# Fitting a nanobody to a helical protein from Gemmata

A helical surface rich in lysines and acidic residues poses an awkward chemical problem. Its charged groups are already well served by water, and its nonpolar side chains lie scattered among them, so a binder must repay the cost of each polar group it buries. The target here was a coiled coil domain-containing protein from Gemmata, possibly just one domain of it, and the binder was a 116-residue nanobody.

Target sequence: MLRTCVSCCALMIAGLTIGCNQSKDTTKDTKVTSTKKDELVIAYKGDLGKLEKQVDELKTKAEKAAGGEKAKLDAQLKDAGAKRDAAKKKLDELEKAAADKWEAVSKEAATAFDDLKKAVKE

Starting nanobody: QVQLVESGGGLVRTGGSLRLSCAASGSISQIISTKWYRQAPGLQREWIATIYSGGDVKYASSVEGRFTGSRENEETVYLYLNNLEPEDTAVYYCEVLDLDADGTYWGQGTQVTVSS

Folding the sequences together gives this model.
């Protein structure tokens, strides 16, 4: 980004400087908005990886269970799988969202990830 | 309102190690990332690491390989400083980015002093 200079140190505080730092704009920089979106996508990809491991652990637990405990765990696993698929879909939508829509999608993604967290805990 | 407290700073000799922590408290909604910065006297604040909610960490090139960040839980992250050198002397700050768009939150900082 360049109009946005790179070779210089970032003046994170100064806001308006010239020379070799920052920035620039866009918009105020679309970058500022894109940066938060980009960080949120990175965060949710990490969260999804952790939650998918928990779904896998739940699957293993359900495979070893018997009787009523197995029935309960199987229902939990089905719900967690649906929530995992929903969270994946919202993360993909967030990553592709345009600058004027990503905040709304981010709230839907937050809900989907909270739902998945709850489903894997019980 | 979220409040941040950095701790773990101190005086160490060149080559020493410290563990800093950043603890958030108060009304926490959803922390997306916690960033570490440092500021030496007379210099501008320098970004040094970002710890994401999922545990991934990015480092500035000036500290990569020597510093390690980790997330203990939703409220607390650590920054492990190894092989410290006098130029690492600074006040270290954390900044939390919350899902709500209006704000980041900062702590008061913790002093790290590295002597020869």
């Amino acid at each position: 980004m360049l109009r946005t200079c790179v070779s210089c140190c970032a003046l994170m505080i100064a806001g308006l400087t010239i020379g070799c730092n920052q920035s620039k704009d866009t918009t105020k920089d679309t970058k500022v908005t894109s940066t938060k979106k980009d960080e949120l996508v990175i965060a949710y990809k990490g969260d999804l990886g952790k939650l998918e491991k928990q779904v896998d652990e739940l699957k293993t637990k359900a495979e070893k269970a018997a009787g009523g405990e197995k029935a309960k765990l199987d229902a939990q696993l089905k719900d967690a799988g649906a929530k995992r698929d929903a969270a994946k879909k919202k993360l993909d939508e967030l990553e592709k969202a345009a600058a004027d829509k990503w905040e709304a999608v981010s709230k839907e993604a937050a809900t989907a990830f909270d739902d998945l967290k709850k489903a894997v805990k019980e | 309102q979220v409040q941040l407290v950095e701790s773990g700073g101190g005086l160490v000799r060149t080559g020493g190690s410290l563990r800093l922590s950043c603890a958030a408290s108060g009304s926490i909604s959803q922390i997306i990332s916690t960033k570490w910065y440092r500021q030496a006297p007379g210099l501008q604040r320098e970004w040094i690491a970002t710890i994401y909610s999922g545990g991934d960490v990015k480092y500035a090139s000036s500290v990569e390989g020597r510093f390690t960040g980790s997330r203990e839980n939703e409220e607390t992250v650590y920054l492990y400083l190894n092989n410290l050198e006098p130029e690492d002397t600074a006040v270290y700050y954390c900044e939390v980015l919350d899902l709500d768009a209006d704000g980041t939150y900062w702590g008061q900082g913790t002093q790290v002093t590295v002597s020869s």

Residues are numbered sequentially along each chain, without an antibody numbering scheme. All structures and effects came from computation, and none was measured in an experiment.

In the starting model, the binder's CDR1 met target E39 with a hydrogen bond from S33 and a salt bridge from K35, while I32 lay against target E39 and L40. CDR2 reached along the same helix as far as target D47, and in CDR3, L97 rested on target K36 and E39. Each trial made one mutation in the reference, meaning the best design up to that point.

## Trial 1: Y52E

Y52E, in CDR2, was predicted to be strongly deleterious. The tyrosine had lain against target E39, I42 and A43, and with glutamate no reliable binding arrangement emerged. Losing the broad ring probably removed important packing, and placing a negative charge near target E39 may have added to the cost.

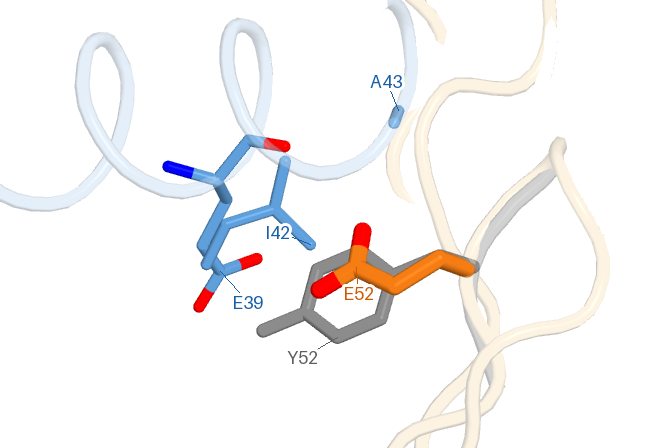
Y52E laid onto the earlier pose near target E39, I42 and A43, with the old side chain gray, the new one orange and target residues blue, as in all close-ups. Here and below, any dashes link polar atoms that lie close in one sampled model; the discussion ignores those that don't recur across predictions.

## Trial 2: A101M

The CDR3 mutation A101M was predicted to be neutral. Alanine had only grazed target K36, whereas methionine, in a shifted pose, formed a backbone hydrogen bond to it. That bond did not involve the longer side chain and brought no net gain, so the starting design remained the reference.

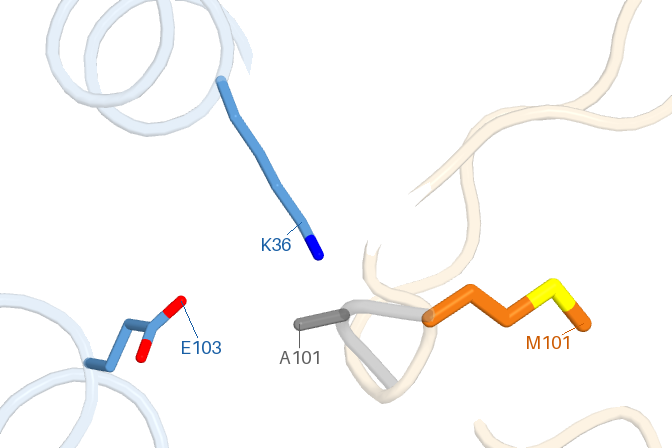
A101M with target K36 and E103.

## Trial 3: G54W

A deleterious effect was predicted for G54W. This CDR2 glycine had made a backbone hydrogen bond to target D47, but the tryptophan variant could not be placed with confidence. A large ring may not fit where the backbone approaches the helix so closely, or the loop may need glycine's conformational freedom.

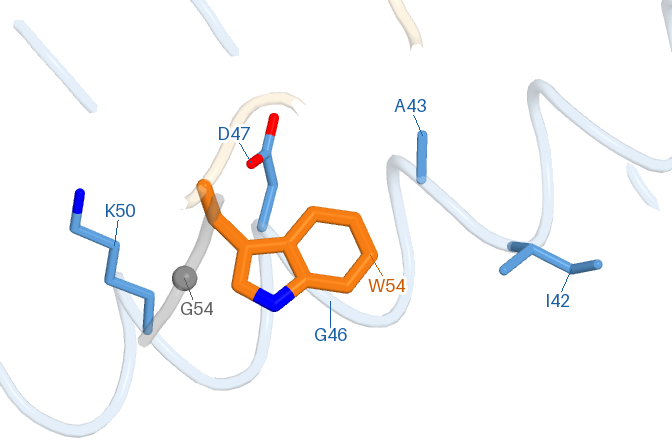
G54W with target I42, A43, G46, D47 and K50.

## Trial 4: A101T

A101T came out neutral in the prediction. The pose moved, and a faint contact with target K36 again became a backbone hydrogen bond. Since threonine and methionine differ in both shape and polarity, the side chain here seemed to matter little.

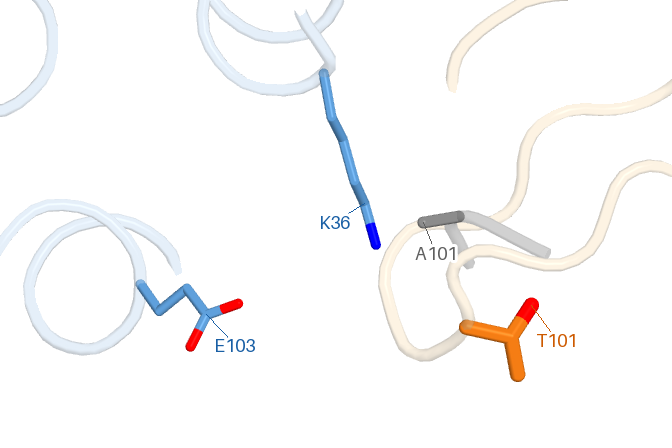
A101T with target K36 and E103.

## Trial 5: K58L

For K58L, in CDR2, the predicted effect was neutral. The binder shifted, but neither lysine nor leucine kept a steady contact with the target. Exchanging a charge for a hydrocarbon plausibly made little difference because the position lay outside the main interface.

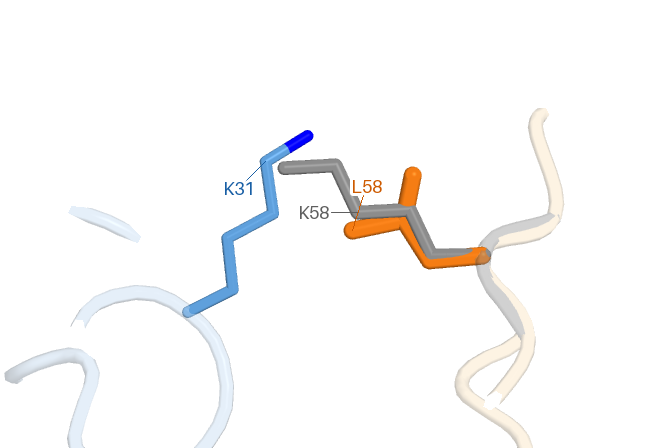
K58L near target K31, with the old binder laid onto the new pose.

## Trial 6: D56T

D56T was predicted to be beneficial. The CDR2 aspartate had scarcely reached target G46, while threonine, after a shift in pose, packed against target I42. Threonine has a methyl group and no charge, which probably made it a better neighbor for isoleucine than a strongly hydrated carboxylate. This design became the reference.

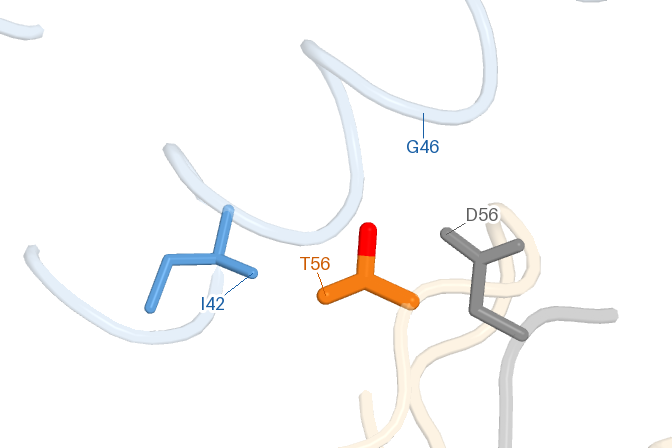
D56T with target I42 and G46.

## Trial 7: S53G

The prediction for S53G was beneficial. This CDR2 serine had hydrogen-bonded to target D47 in the starting design, but in the reference it only brushed target A43, D47 and K50. Glycine kept light contact with the first two.

The larger changes came elsewhere as the pose shifted. Binder G54 and D98 gained backbone hydrogen bonds to target K50 and K36, respectively, while binder L99 lost its packing on target L40. Removing a little-used side chain may have let the loop settle more favorably. The reference now carried D56T+S53G.

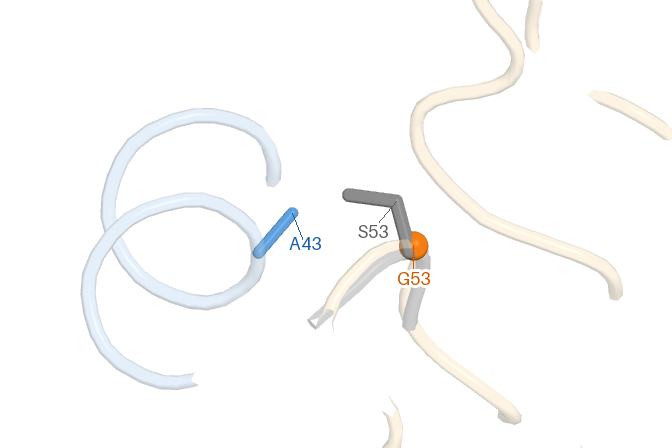
S53G near target A43, with the old binder laid onto the new pose.

## Trial 8: D100N

In CDR3, D100N was predicted to be neutral. Aspartate had formed a salt bridge with target K107, and asparagine, in an altered pose, merely skimmed target K36. The ion pair was apparently dispensable, perhaps because its attraction did little more than repay the cost of displacing water.

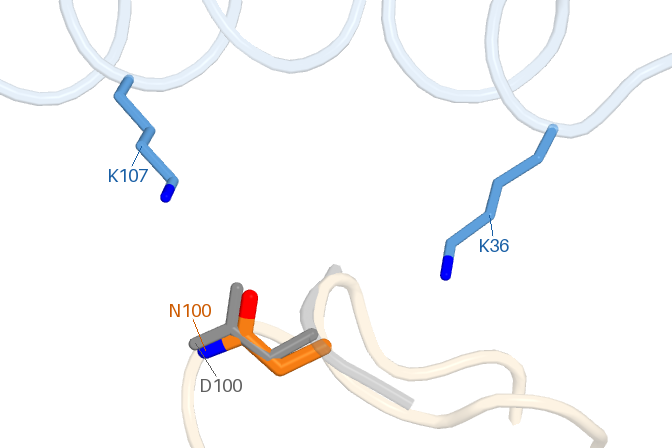
D100N with target K36 and K107.

## Trial 9: Y52K

Y52K was predicted to be severely deleterious. The ring's packing on target E39, I42 and A43 gave way to a complex with no dependable pose. Lysine might in principle have paired with target E39, yet it fared poorly, as glutamate had. This pointed to the missing ring more than to the sign of the charge.

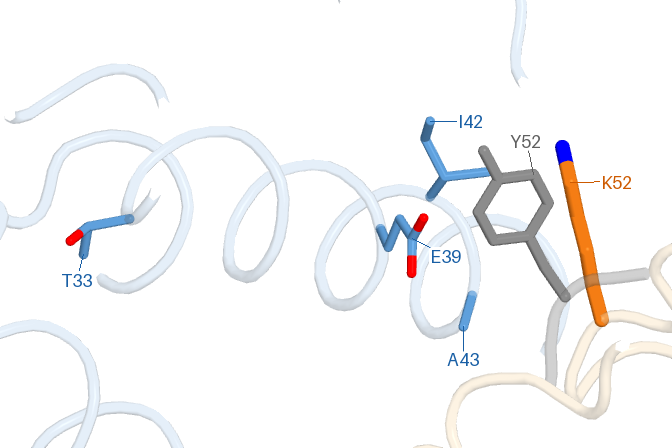
Y52K with target T33, E39, I42 and A43.

## Trial 10: Y52F

With Y52F, the predicted outcome was neutral. Despite a shift in pose, phenylalanine covered the same target residues, E39, I42 and A43. The two side chains differ only by a hydroxyl, so the aromatic ring appeared to do the useful work. The reference kept its tyrosine.

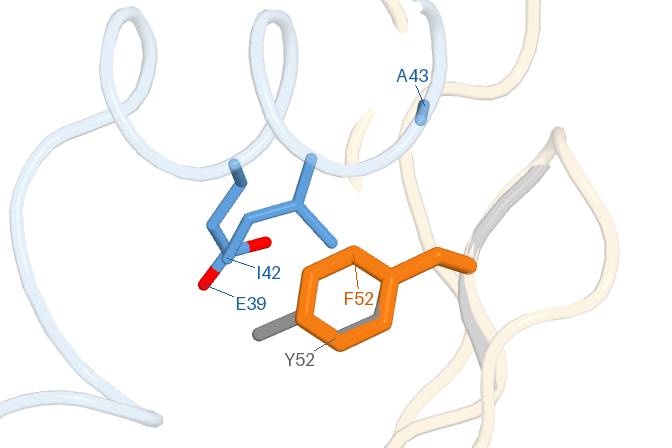
Y52F with target E39, I42 and A43, the old binder laid onto the new pose.

## Trial 11: G55D

A strongly deleterious effect was predicted for G55D, in CDR2. Like glycine, aspartate made only marginal contact with target K50, and no salt bridge formed. As the pose changed, binder G54 switched its backbone hydrogen bond from target K50 to D47, and binder T56 lost its packing on target I42. The new side chain probably disturbed the loop's fit, undoing contacts that had accompanied the earlier gains.

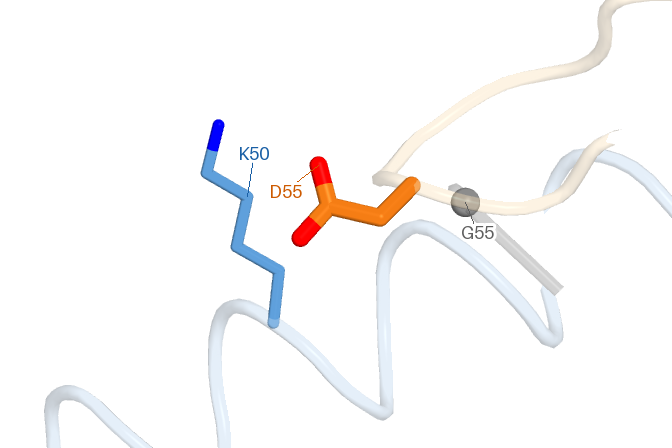
G55D with target K50.

## Trial 12: Y52Q

Y52Q, too, was predicted to be highly deleterious. Where tyrosine had covered target E39, I42 and A43, glutamine yielded no trustworthy pose. Because glutamine is uncharged, charge alone could not account for the losses at this position. The simplest inference was that a flexible polar side chain could not replace a flat, largely nonpolar ring.

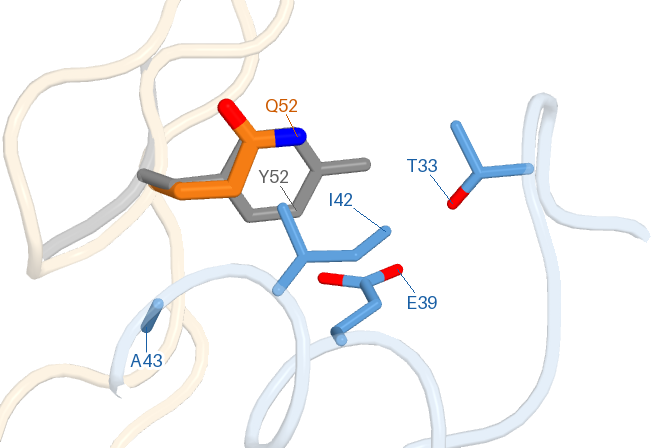
Y52Q laid onto the earlier pose, with target T33, E39, I42 and A43.

## Trial 13: D100P

D100P was predicted to be deleterious. The pose shifted, and the salt bridge to target K107 was replaced by a glancing contact with target K36. Asparagine had made the same exchange without penalty, so these contacts did not explain the result. Proline's restriction of the CDR3 backbone was a more plausible cause.

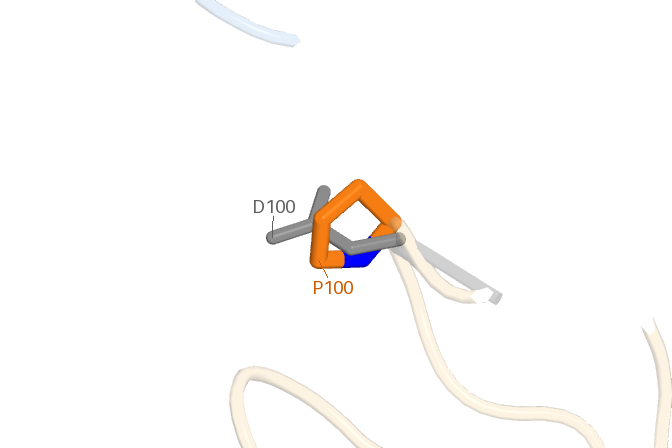
D100P, with the old binder laid onto the new pose and no target residue close enough to draw.

## Trial 14: L99P

The prediction for L99P was sharply deleterious. This CDR3 leucine had made a backbone hydrogen bond to target K36, and the proline variant found no convincing placement. Proline lacks an amide hydrogen and limits backbone rotation, and either property could have disrupted the loop's approach to the helix.

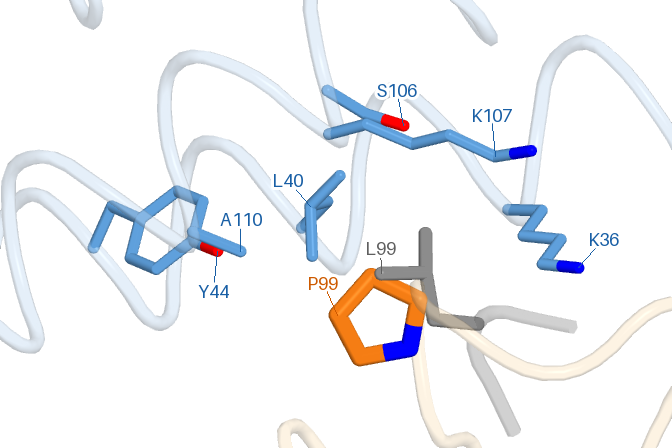
L99P with target K36, L40, Y44, S106, K107 and A110.

## Trial 15: E95D

Shortening an acidic side chain in CDR3, E95D was predicted to be neutral. Glutamate had made slight contact with target T27, while aspartate had no lasting partner in the shifted pose. So faint a contact probably had little to contribute.

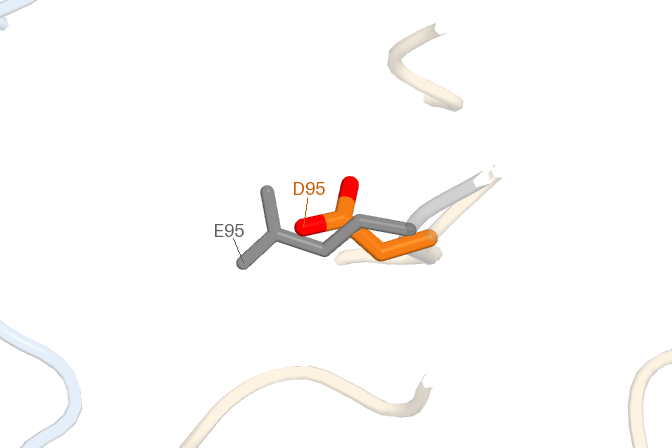
E95D, with the old binder laid onto the new pose and no target residue near enough to draw.

## Trial 16: L99F

L99F was predicted to be beneficial. Phenylalanine retained leucine's backbone hydrogen bond to target K36 and added packing against target L40, S106 and A110. The pose shifted, and binder D98 lost its own backbone bond to target K36.

Unlike proline, phenylalanine preserved an ordinary backbone, and its ring spanned helical residues far apart in the target's sequence. That extra coverage probably outweighed the lost bond. The reference became D56T+S53G+L99F.

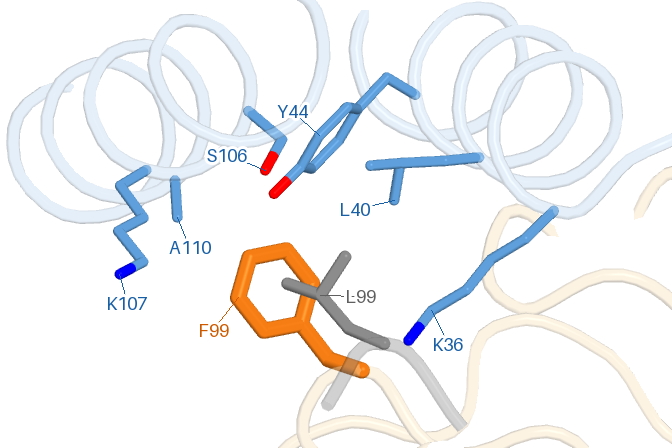
L99F with target K36, L40, Y44, S106, K107 and A110.

## Trial 17: K58R

A neutral effect was predicted for K58R. Lysine now lightly touched target I42, and arginine did no more, although the pose moved. Together with the leucine result, this suggested a tolerant position at the edge of the interface. The reference was unchanged.

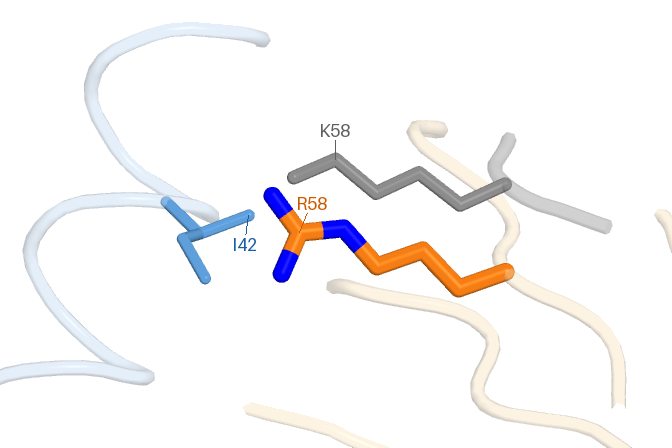
K58R with target I42.

## The final design

The best design carried S53G+D56T+L99F. It was predicted to be far better than the start, with a confidently modelled interface.

Final sequence: QVQLVESGGGLVRTGGSLRLSCAASGSISQIISTKWYRQAPGLQREWIATIYGGGTVKYASSVEGRFTGSRENEETVYLYLNNLEPEDTAVYYCEVLDFDADGTYWGQGTQVTVSS

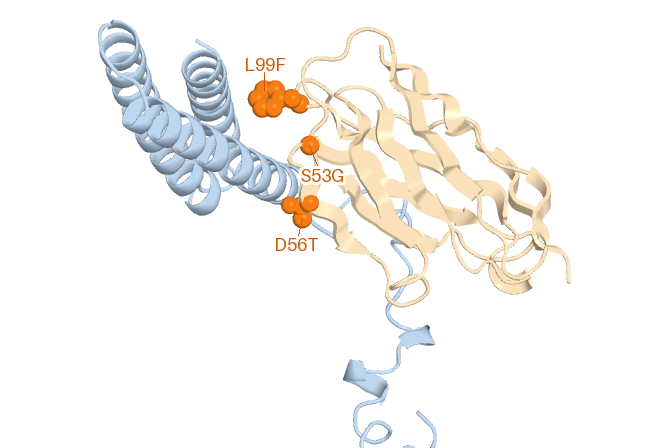
The whole final complex, with the target pale blue, the binder pale orange and the side chains that differ from the start as orange spheres.

## What this target wants from a binder

The predictions favored an aromatic ring at binder position 52, tyrosine or phenylalanine, over target E39, I42 and A43. They also favored phenylalanine at binder 99, covering target L40, S106 and A110 while its backbone bonded to target K36. In CDR2, they favored glycines at 53 through 55, with G54 bonding to target K50, followed by an uncharged threonine at 56 against target I42.

Binder S33 and K35 supplied polar partners for target E39, I32 and L97 packed around target K36 and E39, and the backbone of A101 also bonded to target K36. The first four were never mutated, so their preferences remained untested. Binder positions 58, 95 and 101 tolerated the substitutions tried, and position 100 did not need its charge.

The predictions disfavored charged or flexible polar replacements at binder 52, tryptophan at 54, aspartate at 55, and proline at 99 or 100. Overall, they favored covering the nonpolar patches between the target's charges while leaving the binder's loops free to approach the helices.